Shaping a minibinder against an SCP2 sterol-binding domain

The starting design was a 68-residue helical minibinder, modeled with its second and third helices lying against an SCP2 sterol-binding domain-containing protein from Actinomycetota.

Target sequence: MDLQYIKHYIAALPAMAQPHQEKIRGRDGTIKLAVGEAGTYMVTLRDGVVATEEGDGSADVTVRMSPQDFTKLTNGTLNVLAAAALGRIRFEGDMSLLIQLRAAFEG

Starting binder: SMTFEERIEAVLAKQGITDPEYVKRVMPNLKIYIEMLELAKGGKDLDEKEQEDFLADLDEGLEIALAE

Computed backbone of the complex, before any changes:
Amino acid sequence: MDLQYIKHYIAALPAMAQPHQEKIRGRDGTIKLAVGEAGTYMVTLRDGVVATEEGDGSADVTVRMSPQDFTKLTNGTLNVLAAAALGRIRFEGDMSLLIQLRAAFEG
Amino acid sequence: SMTFEERIEAVLAKQGITDPEYVKRVMPNLKIYIEMLELAKGGKDLDEKEQEDFLADLDEGLEIALAE
């Protein structure tokens, strides 16, 4: 388990999102990523700009998963549907923020 | 004439996920995933073929995940 990888990946989200700013513009809000022992992270979307910080506060949507599943998600080897059906990934709140961010990265 | 939700429950049961309390807890999670699919396709409900594709993907994904 590589907790530093996870921390660095999340810290890099603002830079990874910047080329997609126009696609993510249109819905502002806060996403909480709870990644087990790797920590909890707040991801904010505002006017197409993504910012991240470690913390645990109020969010419009929360996604919870293990560090192992997060790593699989970042490298494309996680079957998200199966993970959701097994309760390994849990979603709560307004999913439109996640859809918007995902669409921006996938094109 | 089963509903889409009933068909999802049948796939879960086929894969050994039958505990009613467990199914009750994960079904909202799956409905959120379906909502994401619908939004990604322009906000329309899944048609019959798309539902069949979802069910097949769920069945296959669970079979692989549970075998590991």

The binder's second helix ran across a largely nonpolar stretch of the target, from V80 to I99, where binder N29 hydrogen-bonded to the backbone of target A84, I89 and F91. The third helix laid phenylalanine and leucine side chains over target L81, A82, A85 and L86. All structures here were computed, and every effect on binding is a prediction drawn from them, not a measurement. Each candidate added a few swaps to the template, the best design up to that point, and was compared with it.

The first candidate paired Y22R with L37Q in the second helix. Y22 had hydrogen-bonded to the backbone of target L86, while L37 made no lasting contact. The pair came out behind in the prediction. R22 only grazed L86 and Q37 stayed off the target, so the lost bond may have gone uncompensated.

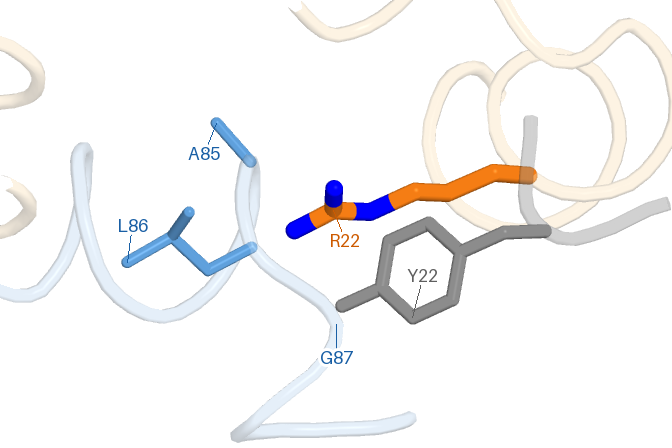
Y22R near target A85, L86 and G87, with the old side chain in gray, the new one in orange and target residues in blue. These views use one predicted model apiece and draw its polar contacts as dashes; a bond that most other predictions lack is treated as absent in the text.

Next came L62M and L66P in the third helix, where L62 had covered target A82, A85 and L86, and L66 had leaned on L86. This candidate was predicted to bind far more weakly, and no reliable placement emerged for it. Proline lacks the backbone NH that a helix uses for hydrogen bonding, making it a suspect, though methionine's part could not be separated.

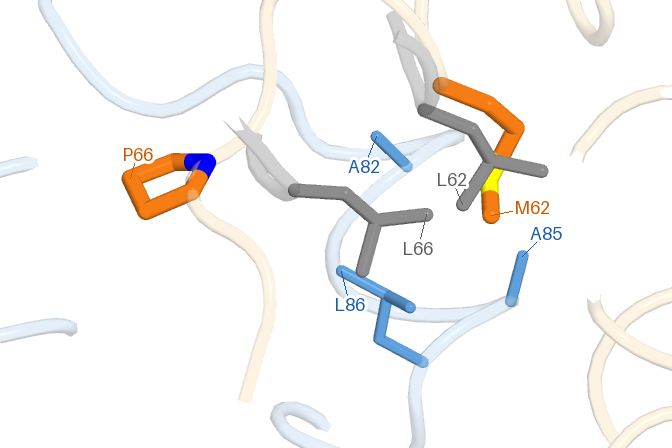
L62M and L66P with target A82, A85 and L86.

Y22R returned with F54W and I64P, altering the backbone bond to target L86, a ring resting on target L81, and a third-helix residue outside the interface. The combination was predicted to destabilize the complex. W54 still met L81, and R22 again just brushed L86. P64 stayed off the target but may have strained its own helix.

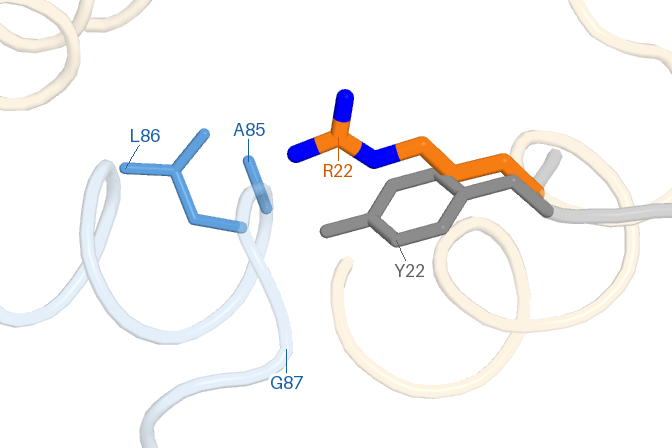
Y22R beside target A85, L86 and G87.

F54Y, L62V and L66Q changed the ring on target L81 and both leucines over target L86. Weaker binding was predicted. Y54 held its contact, but V62 reached only A82 and polar Q66 dropped away. Uncovering L86 probably cost more than small gains along the second helix returned.

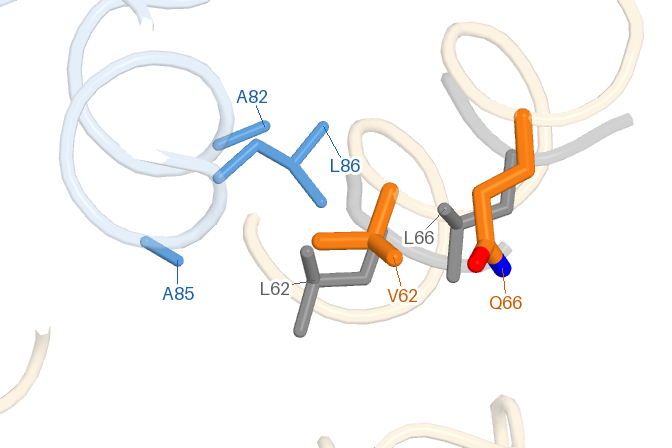
L62V and L66Q with target A82, A85 and L86.

L12I, E35Y and A65L touched the fringe of all three helices, where the old residues had skimmed target A85, I99, and A82 and L86, respectively. The prediction put this candidate behind. I12 lost touch, while Y35 settled on I99, L65 reached A82, A83 and L86, and binder D57 bonded to target N79. Binder N29 and L62 each gave up some packing, so the added bulk may have disturbed the existing fit.

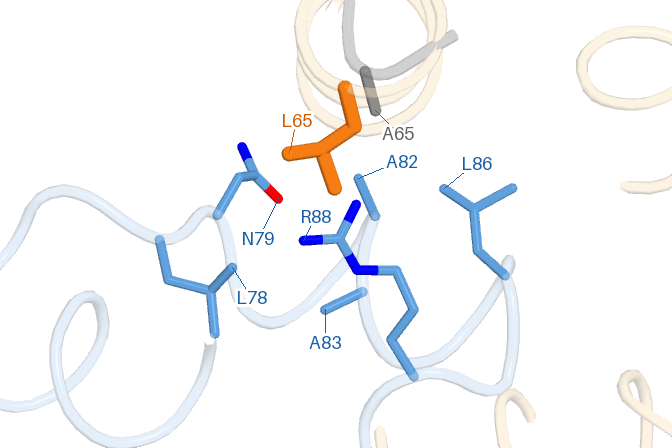
A65L among target L78, N79, A82, A83, L86 and R88.

Another candidate joined Y22R, at the bond to target L86, with I32Q, whose isoleucine had lain against target F91 and M95. It was predicted to bind more tightly and became the template. Q32 kept both contacts and added a hydrogen bond to the backbone of target G93, while R22 remained marginal. Glutamine can pack with its stem and bond with its tip, which plausibly suited this spot, although it was never tested alone.

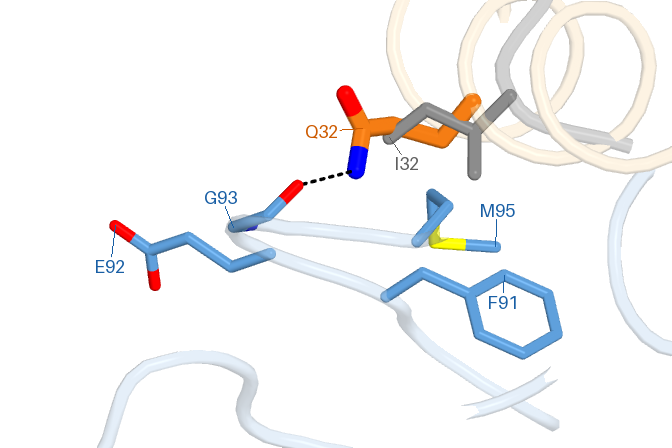
I32Q with target F91, E92, G93 and M95.

On this template came L37Q, F54W and D57N. L37 had been clear of the target, F54 sat on target L81, and D57 grazed that same leucine. Predicted binding was about the same, and the swaps were not kept. The contacts hardly changed either, suggesting that position 54 had room for a larger ring but little to gain from one.

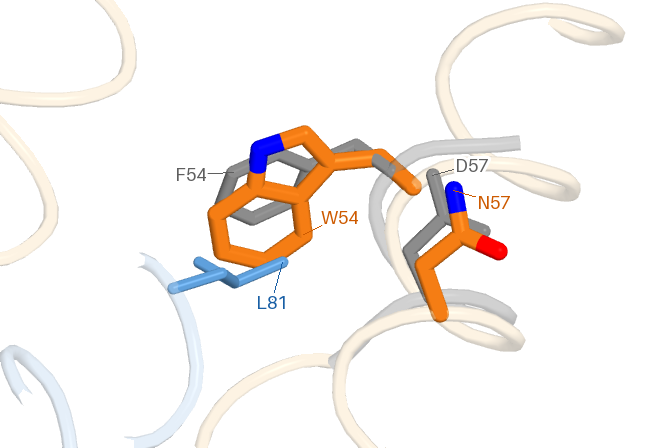
F54W and D57N beside target L81.

L30F, M36I and F54L exchanged one nonpolar residue for another at each site. L30 had touched target A84 and A85, M36 had touched M95, I99 and R102, and F54 had touched L81. The trio came out behind in the prediction. F30 added L81, I36 traded R102 for F91, and L54 stayed on L81, but binder Q32 lost its backbone bond and binder V26 and L62 left A85. The new shapes may have nudged their neighbors out of place.

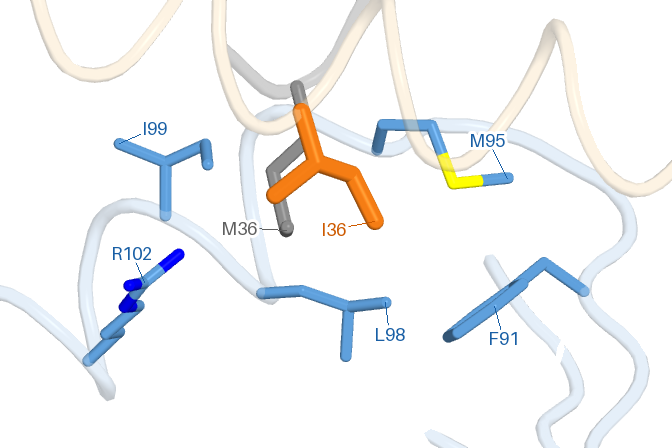
M36I with target F91, M95, L98, I99 and R102.

F54L was then combined with L58W, changing two residues that both pressed on target L81. The result fell far behind in the prediction, with no trustworthy bound arrangement. Since L54 had sat on L81 in the previous candidate, crowding by tryptophan seemed the likelier cause, though that remained unproven.

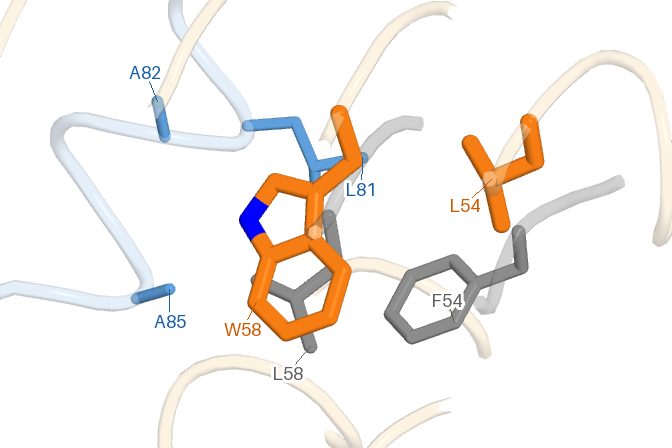
L58W and F54L with target L81, A82 and A85.

Q32H and L58V followed, replacing the glutamine that lay on target F91 and M95 and bonded to G93, and the leucine on target L81. The prediction was essentially level, so the template stayed. H32 kept the packing without the bond, and V58 still reached L81. Position 58 apparently tolerated a smaller residue, and the G93 bond looked dispensable in this combination.

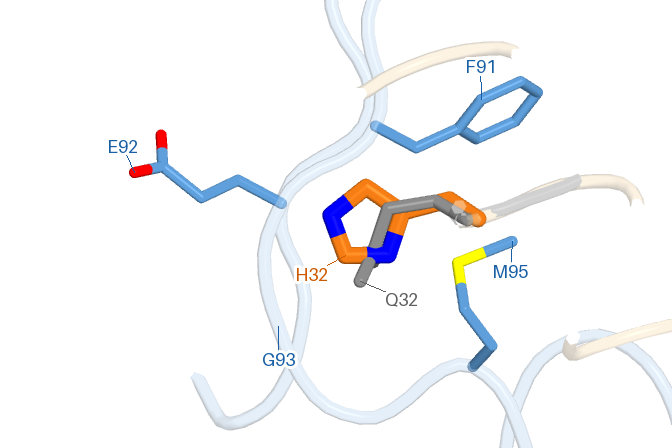
Q32H with target F91, E92, G93 and M95.

L30E and E35I put a charge where leucine had covered target A84 and A85, and removed one that had skimmed target M95. They were predicted to destabilize the complex severely. The binder moved: I35 found F91 and M95, but E30 made no lasting contact, and binder N29 lost its bonds to target A84 and I89. Alanine methyl groups offer a carboxylate no partner, which may explain the move.

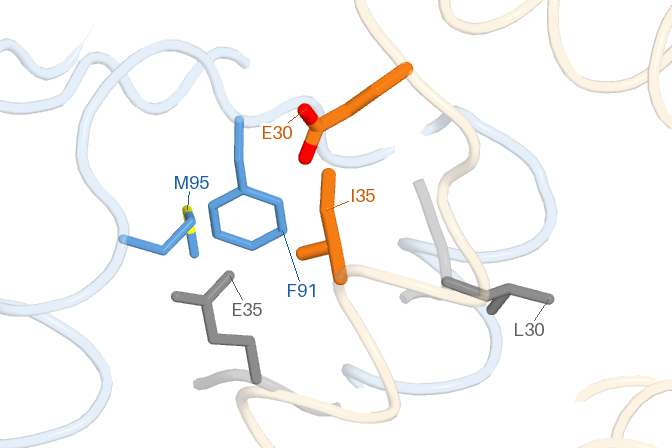
L30E and E35I near target F91 and M95, with the old binder overlaid on the new placement.

L30F and A40W placed large rings at two second-helix sites, the first over target A84 and A85 and the second against target I99. Much weaker binding was predicted. W40 still met I99, but F30 only brushed L81 and A85, and binder N29 lost its bonds to target I89 and F91. The rings may have propped the helix away, a cost that a new bond from binder D57 to target N79 did not offset.

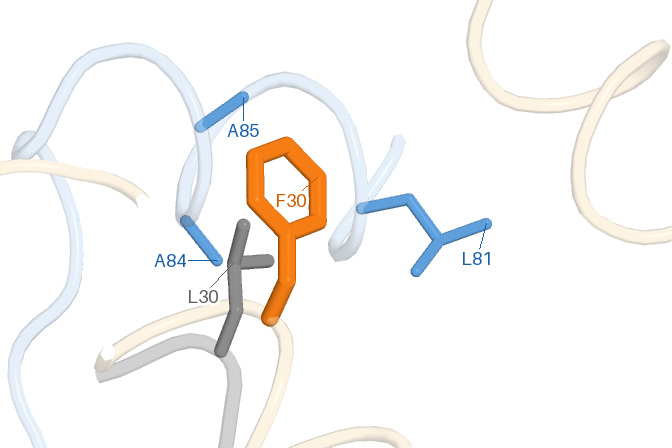
L30F with target L81, A84 and A85.

E35A, D47T and D57N each removed a negative charge. E35 had grazed target M95, D47 sat in a loop away from the interface, and D57 had grazed target L81. This candidate came out ahead in the prediction, and all three swaps were carried forward. A35 and T47 stayed off the target, while N57 hydrogen-bonded to target N79 and nestled against L81. Binder N29 now bonded to the backbone of target A84 and A85, and Q32 to that of F91. A neutral amide may suit the edge of a nonpolar patch, but D57N had earlier appeared without the bond or a gain, so it cannot take sole credit.

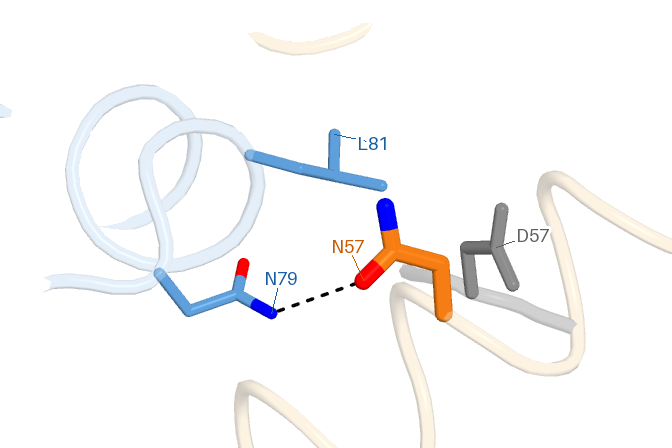
D57N with target N79 and L81.

L39K and L62A replaced two leucines in the new template, one on target M95, S96 and I99, the other on target A82 and L86. The pair was predicted to bind much more weakly. Neither new residue held on to the target, and the binder slid, losing backbone bonds from N29 and Q32. Lysine was probably too polar for its patch and alanine too short for its own.

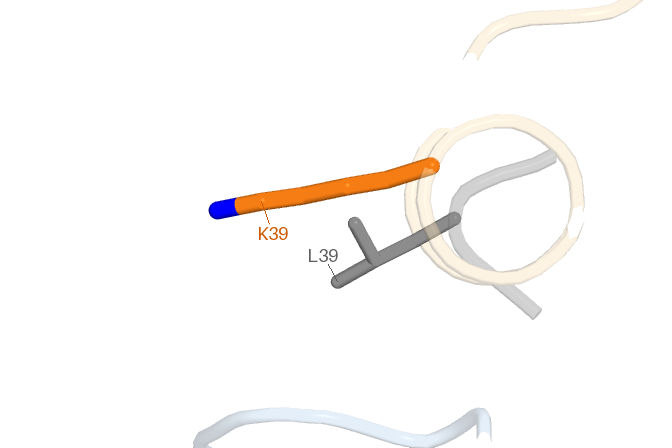
L39K, with the old binder overlaid on the new placement and no target residue close enough to draw.

N29W and L39Y brought aromatics to the asparagine bonded to target A84 and A85 and the leucine on target M95, S96 and I99. The prediction placed them far behind. W29 lay against target R90 without those bonds, while Y39 kept I99 and bonded to target R27. Tryptophan likely could not mimic a small amide tucked against the backbone.

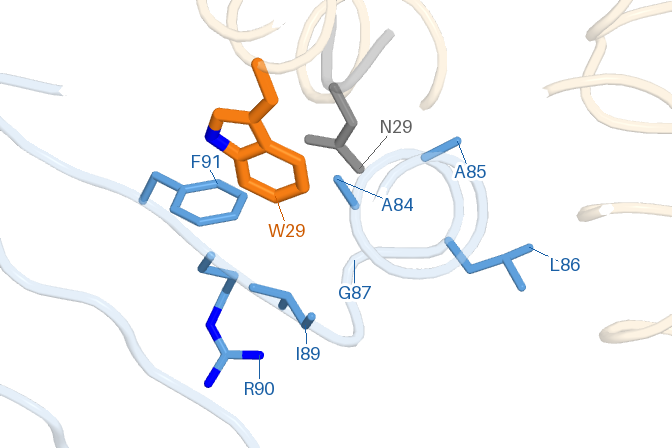
N29W with target A84, A85, L86, G87, I89, R90 and F91.

L30M and L58Y altered the leucines on target A85 and L81, respectively. A large loss of stability was predicted for the complex. M30 gained A84 and Y58 gained A85, but binder N29 switched from A85 back to I89 and F91, and Q32 lost its bond. As with tryptophan, a ring at 58 may have crowded the interface, though the contacts alone did not explain so large a drop.

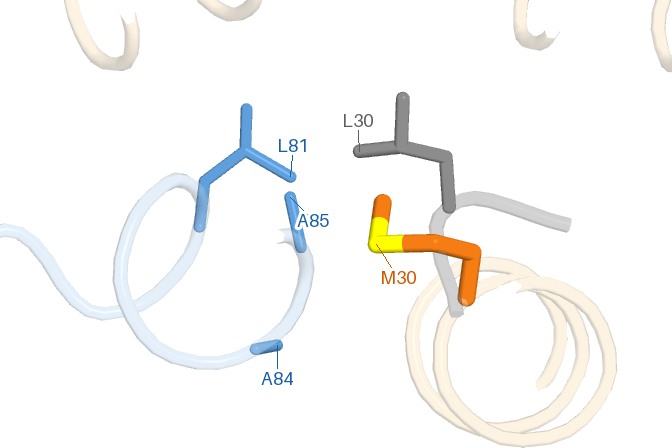
L30M with target L81, A84 and A85.

R22E, Q32I and T47N changed an arginine skimming target L86, the glutamine bonded to target F91, and a loop residue with no contact. Predicted binding weakened sharply. E22 and N47 stayed off the target, and I32 merely brushed M95. This supported the value of a polar tip at 32, although the charge reversal at 22 could also have contributed.

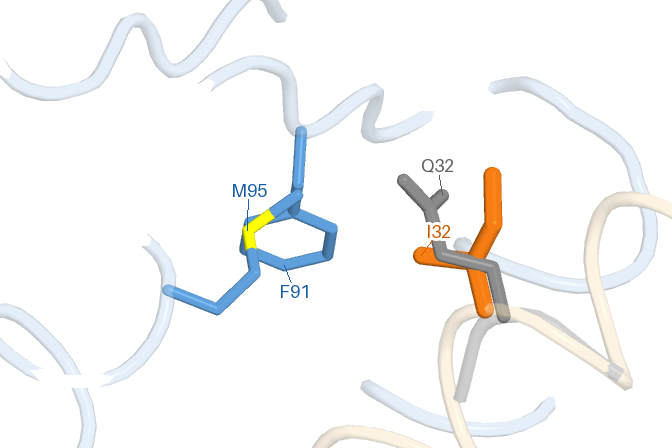
Q32I with target F91 and M95.

L62W, L66F and E68R replaced the leucines over target A82 and L86 and the terminal glutamate, which formed salt bridges with target K72 and R88. This candidate came out far behind in the prediction. W62 kept only L86, while F66 and R68 lost contact. Arginine would be expected to repel its positive neighbors, and the rings may have fitted poorly too.

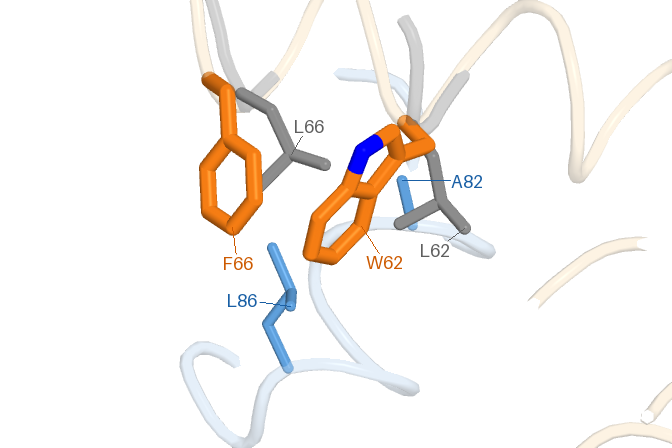
L62W and L66F with target A82 and L86.

The best design overall carried Y22R, I32Q, E35A, D47T and D57N. It came out far ahead of the start in the prediction, with a confidently modeled interface.

Final binder: SMTFEERIEAVLAKQGITDPERVKRVMPNLKQYIAMLELAKGGKDLTEKEQEDFLANLDEGLEIALAE

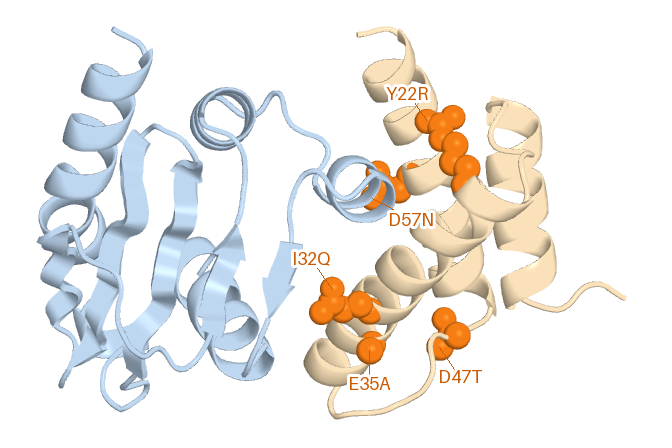
The final complex, with the target in pale blue, the binder in pale orange and side chains that differ from the start as orange spheres.

For this target, the predictions favor moderately sized nonpolar side chains on the nonpolar surface: binder V26 and L30 on target A85, M36 and L39 across target F91, M95 and I99, L58 on target L81, and L62 and L66 over target L86. Aromatics fit at binder 33 and 54, both beside L81. The favored polar contacts come from amides, with binder N29 and Q32 reading the target backbone and N57 meeting target N79, plus an acidic binder E68 facing target K72 and R88.

Because swaps were always tested together, the warnings apply to combinations. The predictions disfavor designs with proline in the third helix, a charge at binder 30 or 39, large rings at 29, 30, 58 or 62, a shortened side chain at 62, or a positive charge at 68. Extra contacts were often a poor trade when the existing packing and backbone bonds gave way.